The starting design was a nanobody (VHH) modelled against a MarR family winged helix-turn-helix transcriptional regulator from Akkermansia muciniphila. All structures and outcomes here were predicted rather than measured, and real binding may differ.

Target: MSKESVNIHVNNYCQLRDKQYAVYTEYARKHGLTTKELFILDIIYFAQDGCTQAGICERLSATKQTVSAAIKKFWKLGYLSFEESKTDRRIRLIRFTAAGKEYVERIIPLPRRRKTTPWRN

Starting nanobody: DVQLVESGGGSVQAGGSLRLSCAASGRTDDTVDMAWFRQAPGKEREFVVAINWRTGSTSYADSVKGRFTISVDNAKDTVYLQMNSLKPEDTAVYYCAAVTIAADNYDDAEYWGLGTQVTVSS

Predicted complex (target, then binder):
Amino acid sequence: MSKESVNIHVNNYCQLRDKQYAVYTEYARKHGLTTKELFILDIIYFAQDGCTQAGICERLSATKQTVSAAIKKFWKLGYLSFEESKTDRRIRLIRFTAAGKEYVERIIPLPRRRKTTPWRN
Amino acid sequence: DVQLVESGGGSVQAGGSLRLSCAASGRTDDTVDMAWFRQAPGKEREFVVAINWRTGSTSYADSVKGRFTISVDNAKDTVYLQMNSLKPEDTAVYYCAAVTIAADNYDDAEYWGLGTQVTVSS
Repeated sequence: MSKESVNIHVNNYCQLRDKQYAVYTEYARKHGLTTKELFILDIIYFAQDGCTQAGICERLSATKQTVSAAIKKFWKLGYLSFEESKTDRRIRLIRFTAAGKEYVERIIPLPRRRKTTPWRN
Repeated sequence: DVQLVESGGGSVQAGGSLRLSCAASGRTDDTVDMAWFRQAPGKEREFVVAINWRTGSTSYADSVKGRFTISVDNAKDTVYLQMNSLKPEDTAVYYCAAVTIAADNYDDAEYWGLGTQVTVSS
């Protein structure tokens, strides 16, 4: 692949990424969420074995403070619970409660809920 | 700030029982779990048990399961650890810990007590 061909692909990706981000930002705003909050909910929703705040931080390149604040918000709303990891009982995994799952499924569009690849950059 | 005070430690013969208490004052809404850890001299601190304040859901280390029981008294903001069938290997300083929403791991608890000594002799 030539340098010119790689540069064209990178530019097309950046334009598509920006358009997708703007759509997600407007969608999050309509639901009273920040874009980061929307992405955090999405990660938790598709994490079949649960997830950690450190894992969310890594995936979103978000600060621990930003992720922790969002988790605390949704936990206070009754949407999140913590469960021990089956492989290391010291690790606390984040999961949705029944109420949290109902809430997030009103927000995450049905086509995304049925796909196996939740987010693409 | 959360302040944690352990009590109930002491010396007991193998096969005996002890009950530890941890009084938690100033507990905030974002305290999710309470945990007990222990540390023997020259060894690393190890996880013993945790309990969720709201649900009573528990997590036990394999080495103590079936012998130790954790419970909470929400009215007194106090956590208890009933230790039965004690072994010399259980000899350690036992620490109470308060685990907030910010932690992924019980070892990352923000608040710790000063500990209470448990000694189990042969």

Residues are numbered sequentially along each chain, not by an antibody scheme. The binder's CDR3 loop lay across the site, with I101 against target helix residues I71, K72 and W75, D104 beside target T52, Q53 and A54, and Y106 among target arginines R89, R90 and R92. CDR1, CDR2 and the framework supplied further contacts.

## Trial 1: Y106R/D107Y

Binder Y106 rested against target R89, R90 and R92, while its neighbour D107 formed a salt bridge with R90. With Y106R/D107Y, predicted affinity decreased sharply, and the starting design was kept. The variant could not be placed reliably. Adding a positive charge and removing a negative one probably suited this arginine-rich patch poorly.

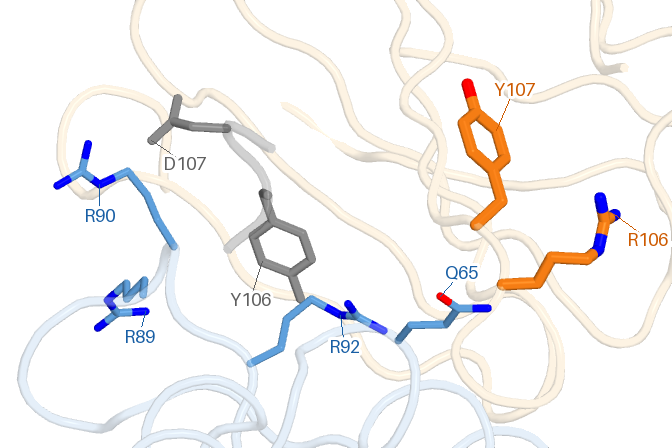
Y106R/D107Y laid onto the earlier pose, with old side chains in gray, new ones in orange, and target Q65, R89, R90 and R92 in blue. Each close-up shows one of several predicted models, with close polar atoms joined by dashes; the description keeps to bonds found in a majority of the models.

## Trial 2: V99Q

V99Q replaced a binder valine that leaned on target R92. The mutation was predicted to weaken binding and was dropped. No dependable pose emerged, perhaps because a longer, polar side chain fitted less well than compact valine.

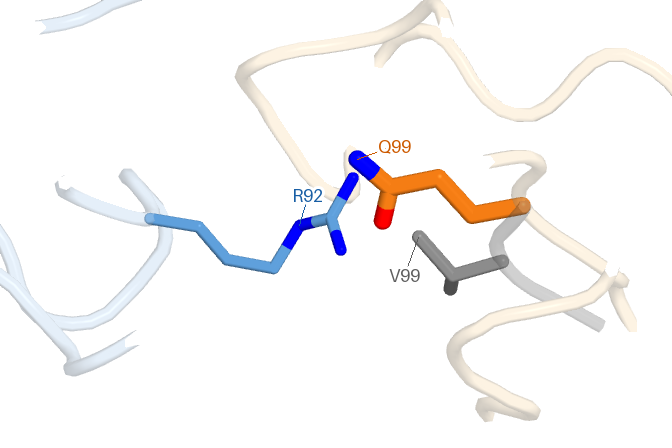
V99Q beside target R92.

## Trial 3: D29F/I101P

Binder D29 grazed target W75 and K76, whereas I101 contacted target I71, K72, W75 and F82 and hydrogen-bonded through its backbone to Q53. D29F/I101P ranked about the same and was not adopted. F29 remained peripheral, and P101 kept the packing except against I71. Binder A102 took over the bond to Q53, which may have compensated, while binder D30 traded packing on target K72 for a salt bridge with K76.

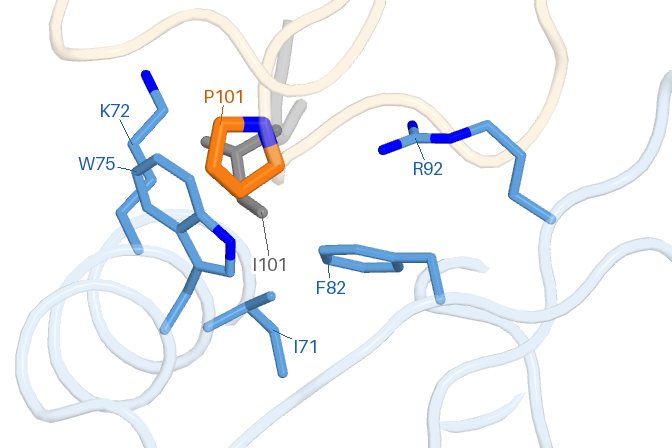
I101P with target I71, K72, W75, F82 and R92.

## Trial 4: Y106T

Y106T removed the binder ring lying against target R89, R90 and R92, at a position that shared a backbone hydrogen bond with R90. The variant ranked worse than the starting design and was discarded. Its placement was uncertain, but threonine plausibly lacked the broad face that tyrosine offers to arginines.

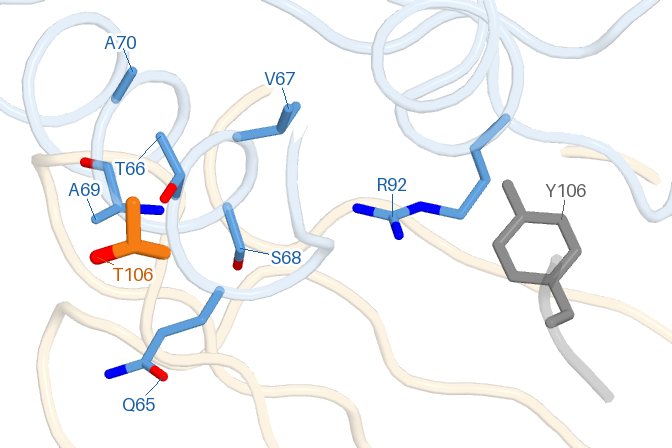
Y106T laid onto the earlier pose, with target Q65 through A70 and R92.

## Trial 5: A102F/N105R

Binder A102 only brushed target Q53, K64 and S68, and N105 sat against target R90. Predicted affinity increased with A102F/N105R, which became the best design so far. F102 lay against target S68, and R105 formed a salt bridge with target D88 despite the nearby positive charge of R90. Binder D30 lost its packing on target K72. Either the larger ring or the new charge pair could have accounted for the gain.

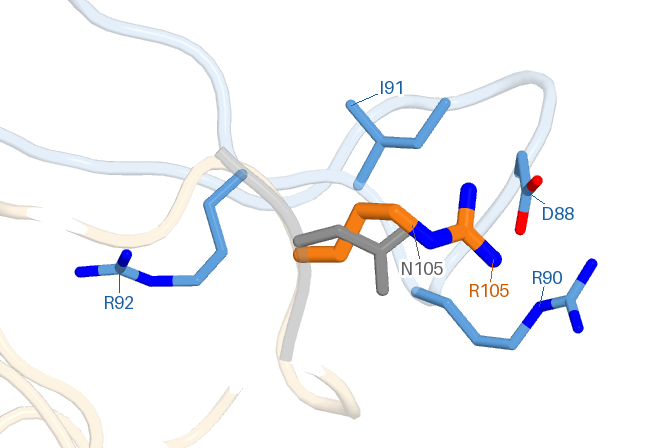
N105R with target D88, R90, I91 and R92.

## Trial 6: V99P/D104Y

Binder V99 touched target R92. Binder D104 nestled against target T52 and Q53 and hydrogen-bonded to the backbones of Q53, A54 and R92. V99P/D104Y was predicted to be very harmful and was rejected. No reliable pose remained. Tyrosine may have crowded the aspartate's site, or proline may have distorted the loop.

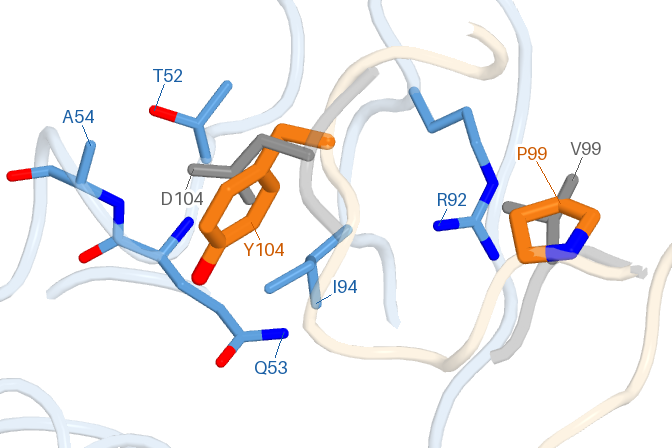
V99P/D104Y laid onto the earlier pose, with target T52, Q53, A54, R92 and I94.

## Trial 7: D30R

D30R reversed the charge of a CDR1 residue that formed a salt bridge with target K72. Predicted affinity was essentially unchanged, and D30 stayed. R30 sat near the similarly charged lysine, suggesting that the salt bridge had contributed little.

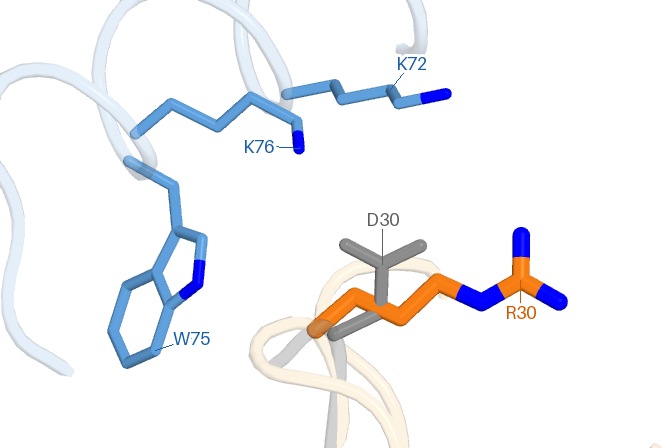
D30R near target K72, W75 and K76.

## Trial 8: I101E

I101E put a carboxylate where the binder's isoleucine met target K72, W75 and F82. It ranked far worse than the best design so far and was set aside. The complex was no longer predicted with confidence. Burying a charge against aromatic rings probably cost more than any attraction to K72 could repay, a penalty that nonpolar proline would have avoided.

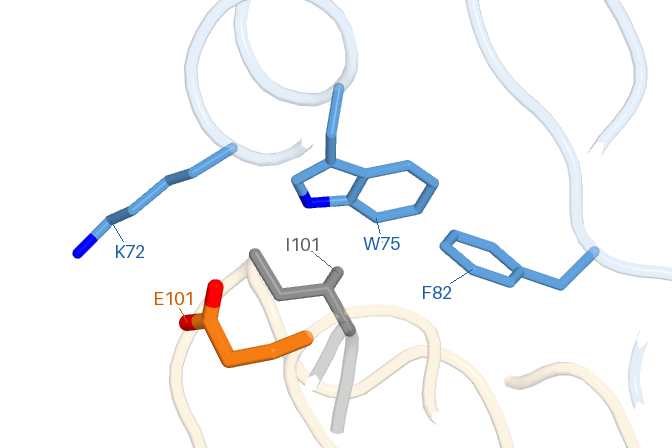
I101E laid onto the earlier pose, with target K72, W75 and F82.

## Trial 9: R105S

R105S shortened the binder arginine that paired with target D88 and lay near R90. The mutation was predicted to be harmless but offered no gain, so R105 remained. S105 hydrogen-bonded to the target R90 backbone, and binder V32 lost contact with target F82. The salt bridge thus seemed replaceable, hinting that F102 mattered in trial 5, although A102F was never tested alone.

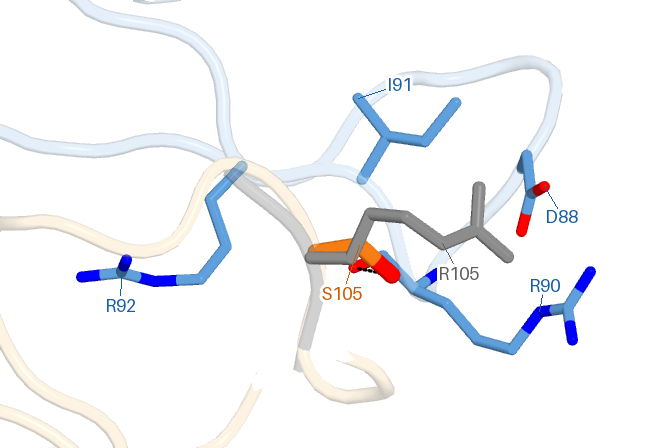
R105S with target D88, R90, I91 and R92.

## Trial 10: D104K

D104K changed only the binder aspartate that gripped the backbone of target Q53 and A54. It was predicted to weaken binding greatly and was not kept. The variant had no trustworthy placement. Backbone NH groups at the start of a helix favor a negatively charged acceptor, a role that lysine presumably could not fill.

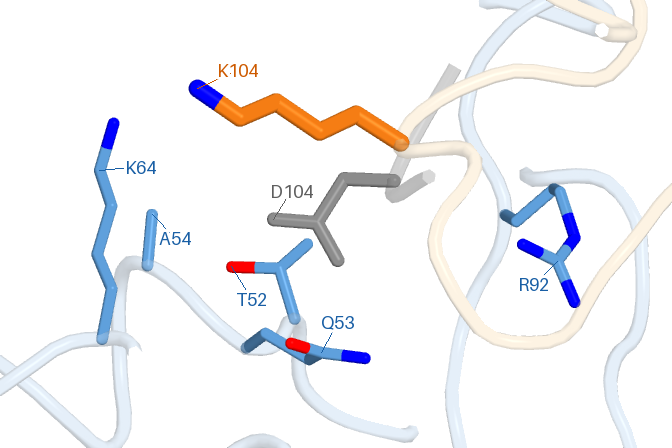
D104K with target T52, Q53, A54, K64 and R92.

## Trial 11: S59R/I101M

Binder S59 hydrogen-bonded to target E84, and I101 lay against target K72, W75 and F82. Predicted affinity decreased with S59R/I101M, and neither mutation was carried forward. R59 touched E84 without the hydrogen bond, while M101 reached target I71 but left W75. Binder D29 gained a salt bridge with target K76, and binder D30 regained packing on K72. Losing either the hydrogen bond or the tryptophan contact may have outweighed these additions.

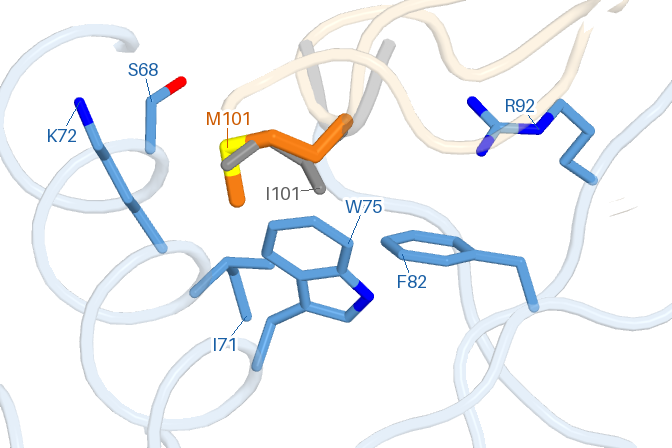
I101M with target S68, I71, K72, W75, F82 and R92.

## Trial 12: R54N

In CDR2, R54 rested on target W75 and hydrogen-bonded to the backbone of target L80. R54N left the ranking about level, and the arginine was retained. N54 made no lasting target contact, so those interactions appeared dispensable. Elsewhere, binder F47 met target R89, and binder V32 left target F82.

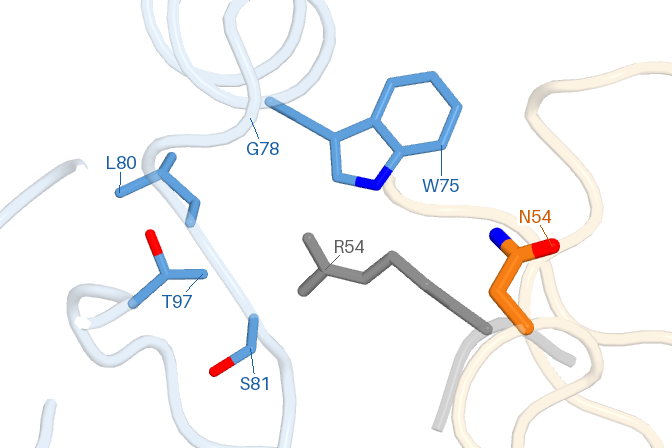
R54N with target W75, G78, L80, S81 and T97.

## Trial 13: D33N

D33N neutralized the CDR1 aspartate that formed a salt bridge with target R92. It was predicted to strengthen binding and joined A102F/N105R in the best design so far. N33 held R92 through a hydrogen bond instead. The amide may have been cheaper to bury, or more compatible with nearby target E84.

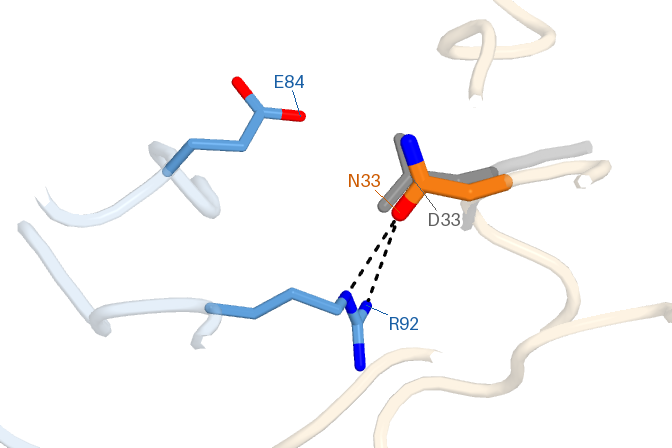
D33N with target E84 and R92.

## Trial 14: D30R

D30R was tried again with N33 present, where binder D30 only skimmed target K72 and W75. This time it was predicted to be helpful and was carried forward. R30 lay against K72 despite their like charges. With no salt bridge left to lose, added packing may have tipped the balance, though the contacts did not fully explain the difference from trial 7.

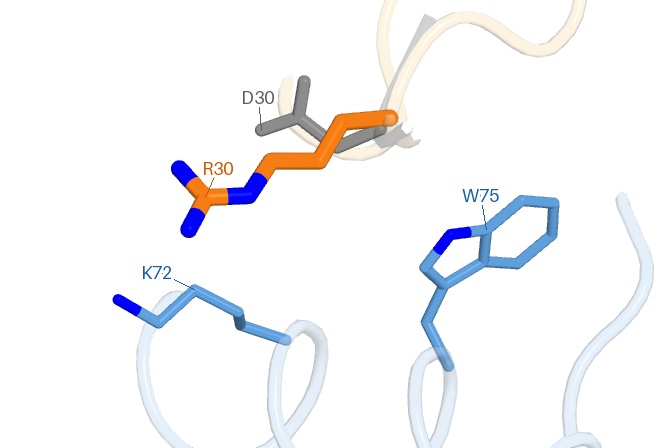
D30R with target K72 and W75.

## Trial 15: D104E

D104E lengthened by one methylene the binder side chain seated against target T52 and Q53 and bonded to the Q53 and A54 backbones. Predicted affinity decreased steeply, and D104 stayed. E104 preserved the hydrogen bonds but shifted its packing from Q53 to A54. Binder Y106 gained contact with target E84, while binder F102 lost target K72. These modest changes did not explain so large a loss, though the extra length may have strained the loop.

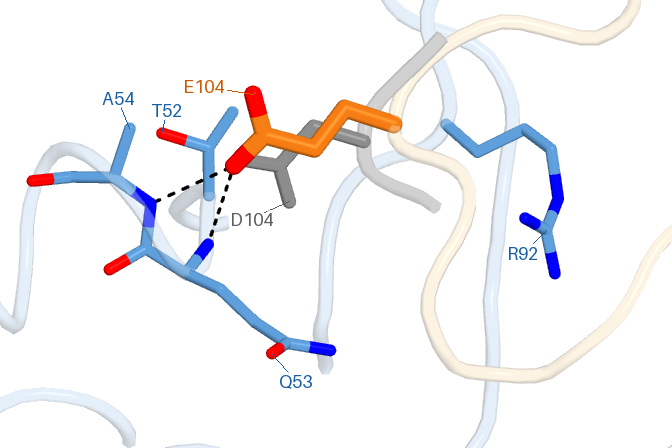
D104E with target T52, Q53, A54 and R92.

## The resulting design

The best design overall carried D30R/D33N/A102F/N105R. It ranked far better than the start, with a moderately confident predicted interface.

Final nanobody: DVQLVESGGGSVQAGGSLRLSCAASGRTDRTVNMAWFRQAPGKEREFVVAINWRTGSTSYADSVKGRFTISVDNAKDTVYLQMNSLKPEDTAVYYCAAVTIFADRYDDAEYWGLGTQVTVSS

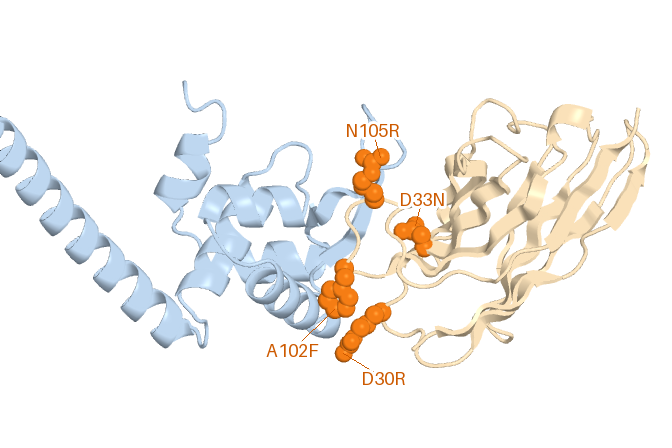
The whole final complex, with the target in pale blue, the binder in pale orange and the D30R/D33N/A102F/N105R side chains as orange spheres.

The predictions favored an interface carried by CDR3. Binder position 104 needed aspartate against the target Q53 and A54 backbone, with length apparently as important as charge. Position 101 suited a nonpolar side chain reaching target W75 and F82, while tyrosine at 106 and compact valine at 99 suited the target's arginines. Neutral asparagine was preferred at binder position 33. Phenylalanine at 102 and arginine at 105 helped together, although serine served about as well at 105, and arginine at 30 helped only once N33 was present.

The predictions argued against glutamate at binder position 101, longer or positive side chains at 104, glutamine at 99 and loss of the ring at 106. On this largely basic site, they favored close fit and backbone hydrogen bonding over simply accumulating salt bridges.